The target is a BrnT family toxin from Eubacteriales.

Target sequence: MLFEWDDNKEKINIVKHGIDFSTAAHVFQDENRIEFFDEVHSEYEDRYITIGQINGIAIIVMVVYTERENAIRIISARKATNQERRMYYDCP

Starting minibinder: QPYPLSPFEEDPDDYAPDPQAQPEPNLTPEQRRRRAERRAEVRARGSRLYAAFLAEWRRRRAQ

A model of the two together, with the target as the first chain:
Amino acid sequence: MLFEWDDNKEKINIVKHGIDFSTAAHVFQDENRIEFFDEVHSEYEDRYITIGQINGIAIIVMVVYTERENAIRIISARKATNQERRMYYDCP
Amino acid sequence: QPYPLSPFEEDPDDYAPDPQAQPEPNLTPEQRRRRAERRAEVRARGSRLYAAFLAEWRRRRAQ
């Protein structure tokens, strides 16, 4: 699985949320992650949201992404809210 | 601040347009079909879960 992102967007994300995208990419290894289609923000290309755990770090993250031909493009990443974490753990 | 209808909109800047977005007109017909199938699959899988999450989110805001 290949990943890509805009480097300037990653720098902003680190300042704002404390998460780099190389770390956020590990969420896609979580077989129990939740995925949503982001209807509101899919004006130019389809955007998706995933909520999942990063192996080796006991945190749940929310990642906004799009799918390219041969890669996942990460748009933003942050720690899950309390409600998002609850949804993750209550969903098998 | 008003109560949003979606719990995912914590920070609108997280959803800013991607300057390198690839609009669908540049896709082959097969690529468009695959994207539509992927979108439908995710929507179908997530609709029950999203509805349950939204209901709980609204319930907590009402208390």

Every structure and binding outcome described here is a computational prediction, not a measurement.

## Variant 1: D14Y+Q20G

In the binder's loop, D14 hydrogen-bonds to target H17 and S76, while binder Q20 bonds to target R68 and R73. Replacing both leaves computed binding about the same, and the starting design stays. Y14 finds other partners in target D38, H41, R47 and I49, and G20 keeps the backbone bond to R68. Gains and losses may simply cancel.

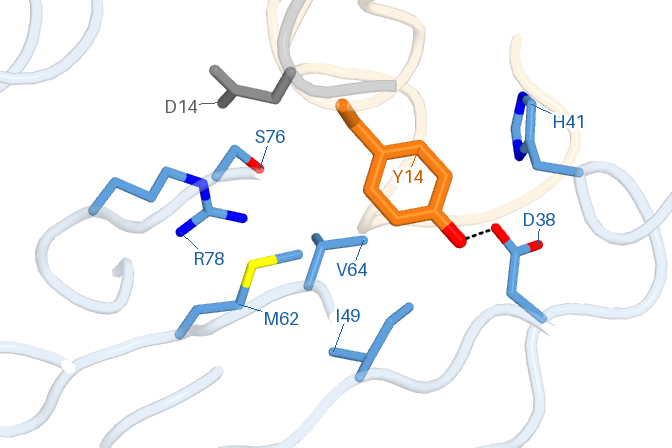
D14Y, with the old side chain in gray, the new one in orange, and target residues including D38, H41, I49 and S76 in blue. In every panel, a dashed line is a polar contact in that particular model; a bond that most other predictions lack is treated as absent in the text.

## Variant 2: Y15D+R39L

Binder Y15 lies against target H41 and V64. On the binder's helix, R39 rests on target F37 and forms a salt bridge with D46. The pair is predicted to diminish binding. No reliable bound arrangement emerges, so the cause is uncertain, though losing an aromatic ring and a charge pair together is plausibly costly.

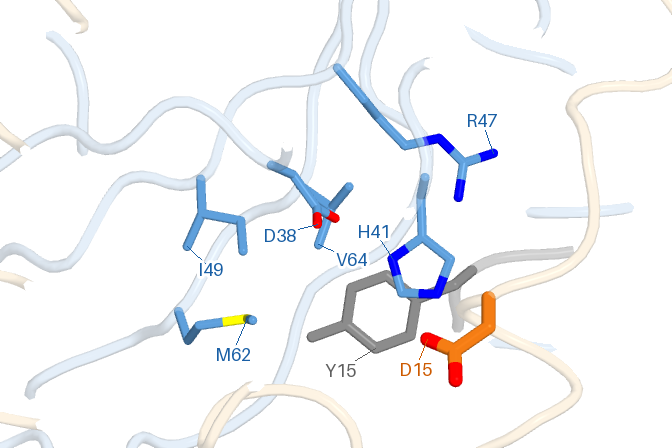
Y15D among target residues including H41, R47 and V64.

## Variant 3: E9H

The binder's loop residue E9 leans on target H41. With histidine here, computed binding goes up, making this the best design so far. H9 has no stable partner, but binder P7, F8 and D14 gain contacts with target M87, I51 and R78, respectively. The benefit may come from removing an ill-placed negative charge and letting the loop resettle.

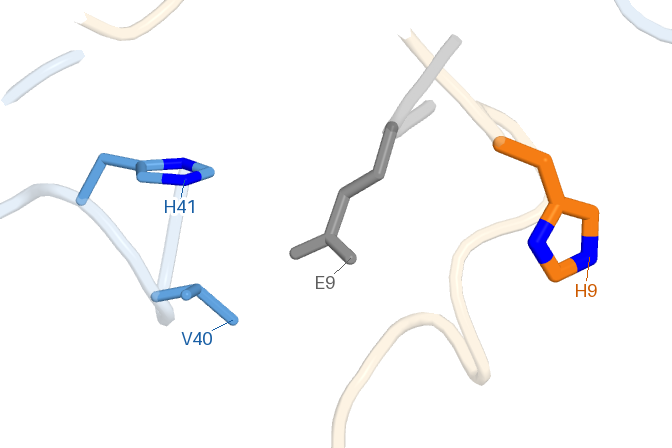
E9H beside target V40 and H41.

## Variant 4: H9G+D13Q+Q20G

Binder H9 has no lasting contact, D13 forms a salt bridge with target K16, and Q20 engages target R68 and R73. This combination scores below the best design so far. Q13 still touches K16 but cannot pair with its charge, and G20 gives up R73. Binder F8 also loses target I51 and E84. The missing salt bridge is one possible cause among several.

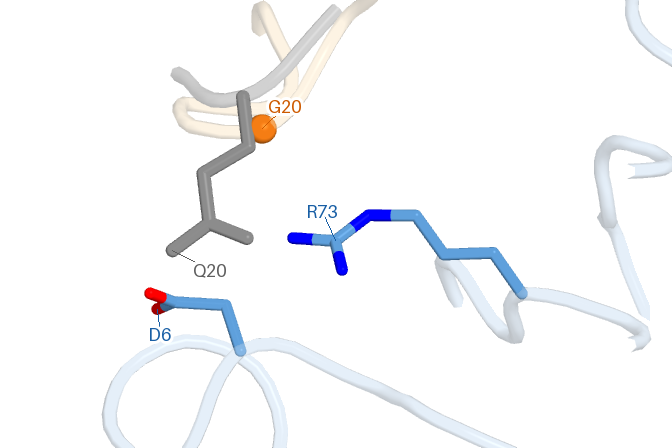
Q20G near target D6 and R73.

## Variant 5: Q20D

The side chain of binder Q20 lies along target R73 and hydrogen-bonds to it. Aspartate makes little difference to the prediction and is not kept. D20 forms a salt bridge with R73 but also sits near the negative target D6, so repulsion may offset the new attraction.

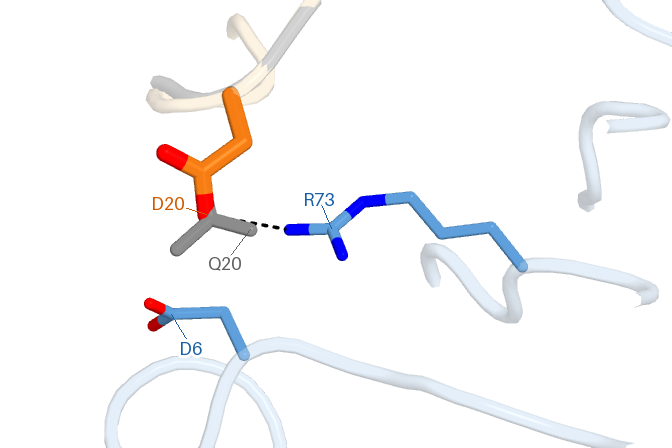
Q20D with target D6 and R73.

## Variant 6: R43H+F53M

On the binder's helix, R43 touches target F37 and pairs with E39, while F53 covers target Q83, R86, M87 and C91. The modelled interaction gets weaker. H43 holds no steady contact, and M53 retains only M87. Either the lost charge pair or the reduced coverage of the target's C-terminal helix could be responsible.

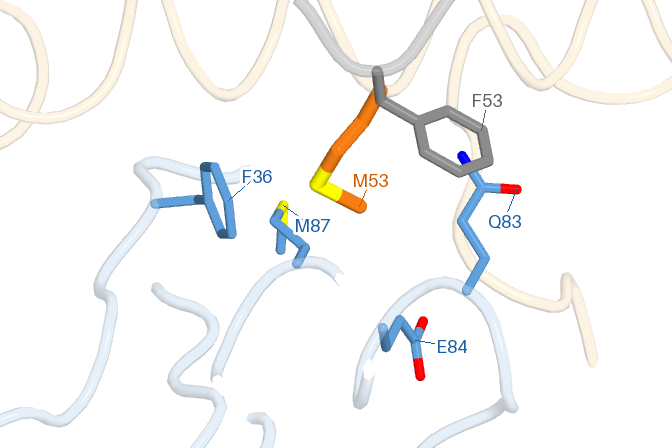
F53M near target F36, Q83, E84 and M87, with the old binder laid onto the new pose.

## Variant 7: P7L+F53L

Binder P7 touches target M87 from the loop, and binder F53 meets M87 and its neighbors from the helix. The two leucines are predicted to boost binding and join H9 in the best design so far.

Both contact M87, and L53 also reaches target D90. Binder Y3 gains a hydrogen bond to the backbone of target F37, while binder A52 and W57 settle against target P92 and R86. Leucine's nonpolar side chain plausibly fits well around the methionine, but neither change is tested alone.

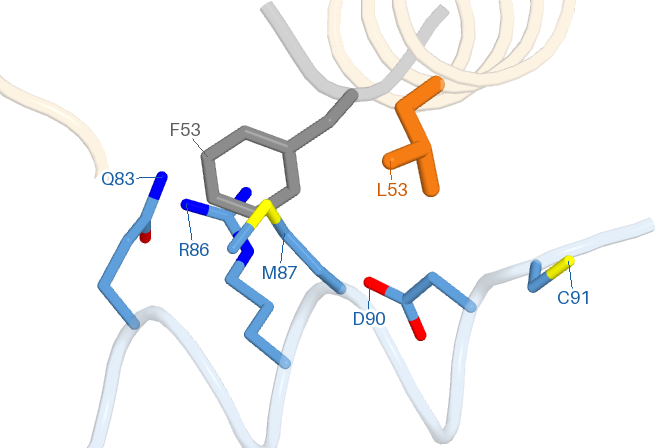
F53L among target Q83, R86, M87, D90 and C91.

## Variant 8: Q22L

Loop residue Q22 of the binder makes a backbone hydrogen bond to target E45 and rests against target R68. Predicted binding holds level, so the change is not adopted. L22 makes the same contacts, which suggests that neither needs the glutamine's amide.

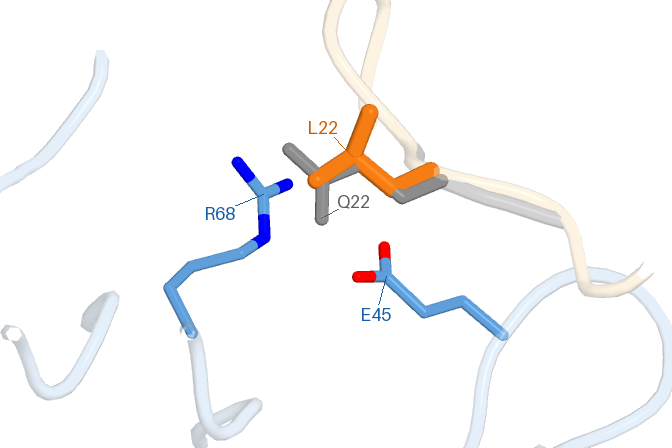
Q22L beside target E45 and R68.

## Variant 9: L5Q+L7P+E24D

In the binder's loop, L5 touches target V40, L7 touches target M87, and E24 grazes target Y44. The variant comes out behind in the prediction. Q5 only brushes V40, P7 leaves M87, and D24 has no regular partner. Binder Y3 also lets go of target F36 and F37. A looser N-terminal segment is the likely cost of giving up these leucines.

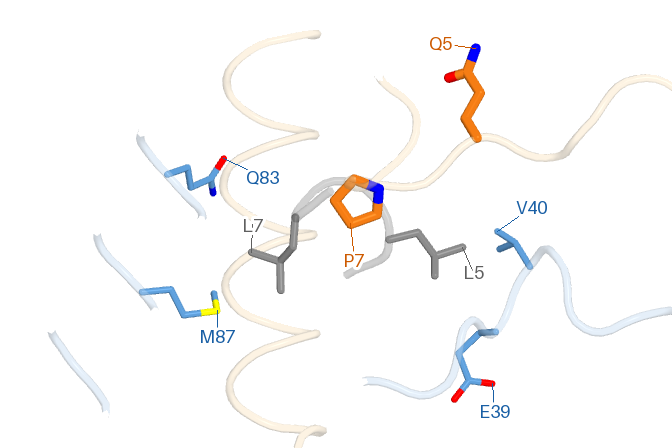
L7P and L5Q with target E39, V40, Q83 and M87.

## Variant 10: E10G

Binder E10 makes only glancing contact with target H41. Computed binding is essentially unchanged without its side chain, and E10 stays. G10 has no stable contact, and binder D14 switches its salt bridge from target R78 to K16, replacing that of binder D13. The glutamate appears to contribute little.

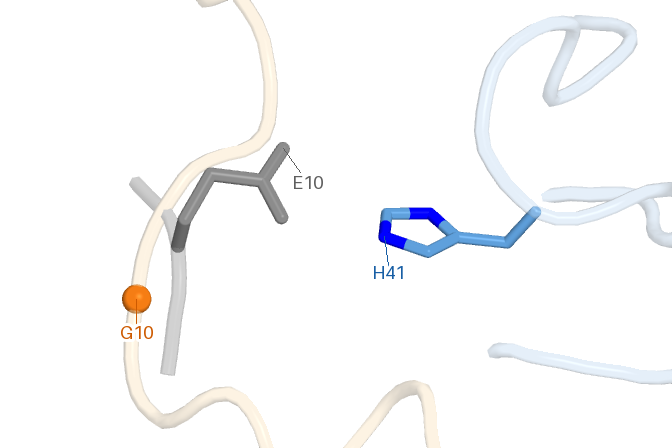
E10G next to target H41.

## Variant 11: L7P+H9E

These changes restore two starting residues, where binder L7 now contacts target M87 and binder H9 contacts target T81. Computed binding goes down sharply. P7 just grazes target E84, E9 finds no steady partner, and binder Y3 again loses target F36 and F37. The result fits a double penalty, from lost nonpolar packing at position 7 and the return of the glutamate removed in variant 3.

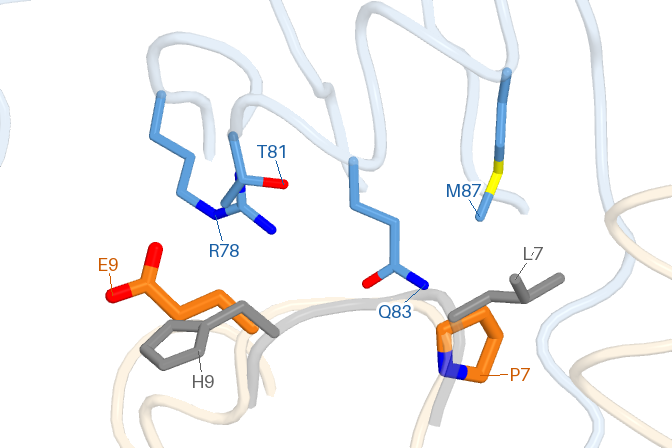
H9E and L7P with target R78, T81, Q83 and M87.

## Variant 12: L5E+L7E+D13Q

Binder L5 and L7 sit on target V40 and M87, and binder D13 pairs with target K16. The variant scores far below the best design so far. Neither glutamate holds a contact, and Q13 trades the salt bridge for a backbone bond to target K9. Binder Y3 and F8 both lose target F36. Charged side chains probably suit this nonpolar surface poorly, although this variant cannot apportion the loss.

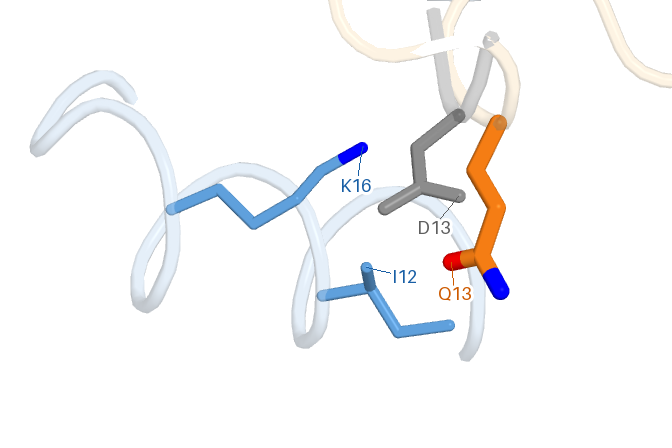
D13Q near target I12 and K16.

## Variant 13: L5E

Here the only change is to binder L5, which rests on target V40. The modelled interaction is about as strong as before, and L5 is retained. E5 still lies against V40, presumably through the carbon portion of its side chain. The loss in variant 12 therefore more likely comes from L7E, D13Q or the combination.

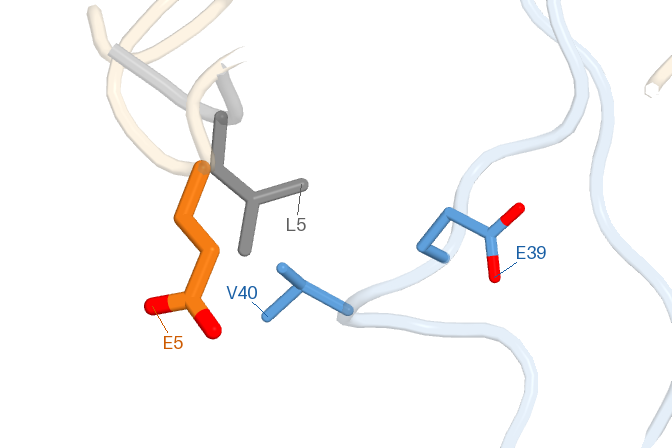
L5E beside target E39 and V40.

## Variant 14: H9G+Q20G+Q22L

Binder H9 touches target T81, Q20 bonds to target R68 and R73, and Q22 contacts target E45 and R68. Together the changes come out ahead in the prediction, and all three enter the best design so far.

G9 makes a new backbone hydrogen bond to target E84, while G20 and L22 preserve the backbone bonds to R68 and E45. Binder P19 gains target D6, and binder R35 pairs with target E69. Glycine's flexibility may let the loop fit more closely. Context seems to matter, however: Q22L alone is neutral, and both glycines appear in the unsuccessful variant 4, which carries D13Q and lacks L7, L22 and L53.

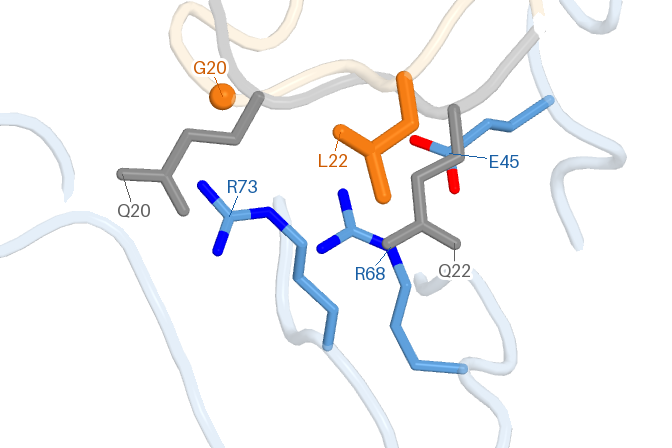
Q20G and Q22L with target E45, R68 and R73.

## Variant 15: L7P+G9E+G20Q

Three binder positions return to their starting residues. L7 contacts target M87, and G9 and G20 make backbone bonds to target E84 and R68. The modelled interaction gets much weaker. Q20 recovers target R73, but P7 loses M87 and E9 merely brushes target H41. Binder Y3 and L5 lose their contacts too. As in variant 11, proline at 7 with glutamate at 9 seems to unsettle the N-terminal segment.

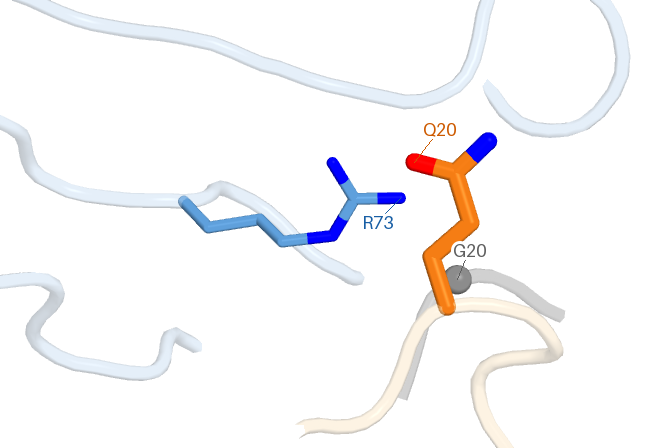
G20Q next to target R73.

## Variant 16: L7G+L49Q

Binder L7 lies on target M87, and the binder's helical L49 sits against target I34, F36 and C91. Replacing both is predicted to diminish binding greatly. G7 scarcely reaches target E84, Q49 keeps only C91, and binder G9 loses its bond to E84. Each change removes nonpolar packing, which probably explains the drop, but their separate shares are unknown.

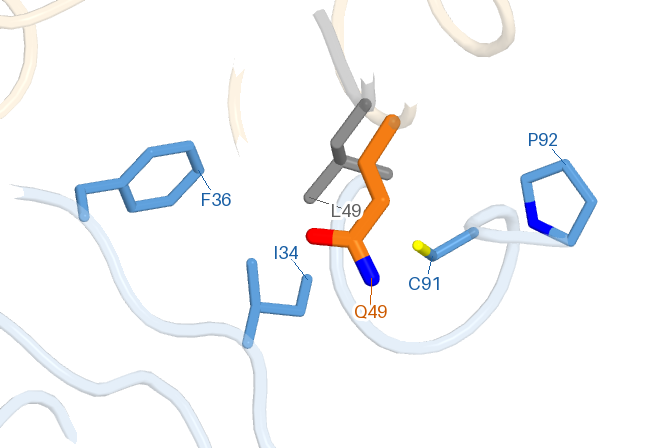
L49Q among target I34, F36, C91 and P92.

## Variant 17: L22F

Binder L22 rests against target R68 and holds a backbone bond to target E45. With phenylalanine, computed binding goes down. F22 only skims those two residues, binder A16 loses its bond to target R47, and binder D18 no longer packs against target R73. Since glutamine and leucine both fit here, the ring is probably too bulky or rigid and displaces the loop.

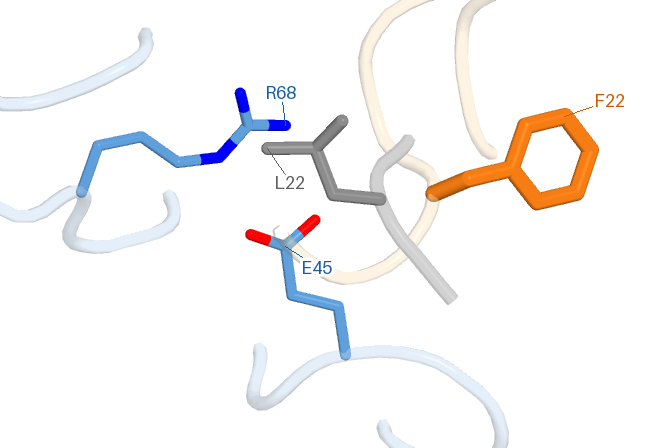
L22F beside target E45 and R68.

## Variant 18: Q31G+V42Y+R45K

Along the binder's helix, Q31 hydrogen-bonds to target E69, V42 nestles among target E35, F36, F37 and Y48, and R45 pairs with target E35. This variant comes out far behind in the prediction, with no dependable pose from which to read contacts. Tyrosine may overfill the valine's site, but glycine could also destabilize the helix, and lysine may not reproduce arginine's pairing.

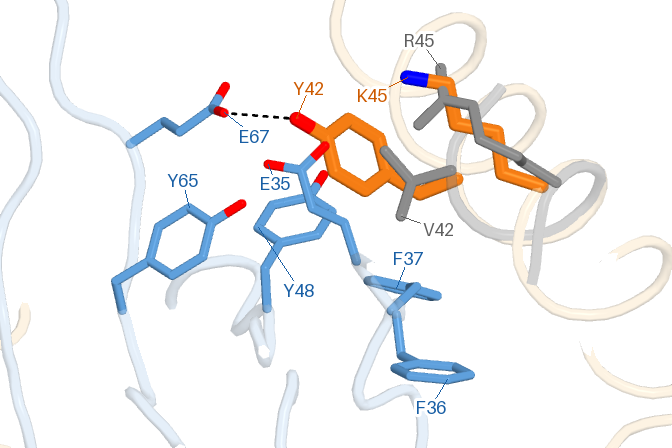
V42Y and R45K with target residues including E35, F36, F37 and Y48.

## The final design and what the predictions favor

The best design overall is variant 14, which carries P7L+E9G+Q20G+Q22L+F53L and scores far above the start in predicted binding.

Final sequence: QPYPLSLFGEDPDDYAPDPGALPEPNLTPEQRRRRAERRAEVRARGSRLYAALLAEWRRRRAQ

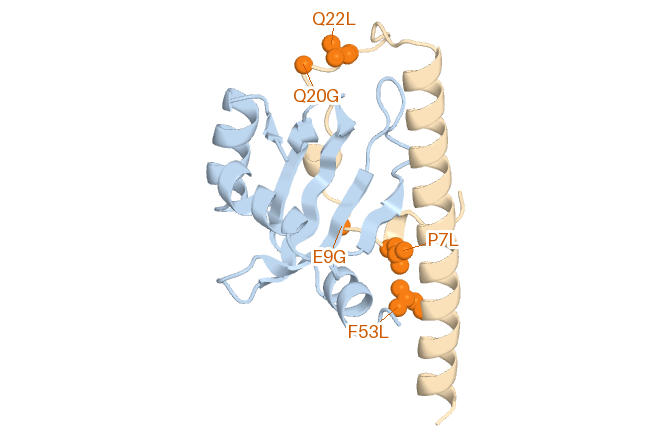
The whole final complex, with the target in pale blue, the binder in pale orange and side chains that differ from the start as orange spheres.

The predictions favor a binder that covers the target's nonpolar surface around F36 and M87 from both loop and helix. Binder L7, F8, L53 and W57 gather on M87, while binder Y3, F8 and L49 meet F36. Leucine at position 7 has the most repeated support: every variant that removes it falls behind, although it is never changed alone.

Farther along the loop, the favored design relies on backbone hydrogen bonds, with glycines at 9 and 20 and a medium-sized side chain at 22. It retains aromatic binder Y15 against target H41, M62 and V64. Aspartates at 11, 13, 14 and 18 face the target's basic K16, R78 and R73. The helix supplies the opposite charge, with arginines at 35, 38, 39, 43, 45 and 60 meeting acidic target residues, and it places a compact valine at 42. These retained roles are inferred mostly from modelled contacts.

Positions 5 and 10 tolerate the single changes tried, as does position 20. The predictions argue most directly against glutamate at 9 and phenylalanine at 22. On the less certain evidence of combined changes, they also discourage proline, glycine or glutamate at 7, a polar residue at 49, a large ring at 42, aspartate at 15, and removal of the charges at 13, 39 or 43.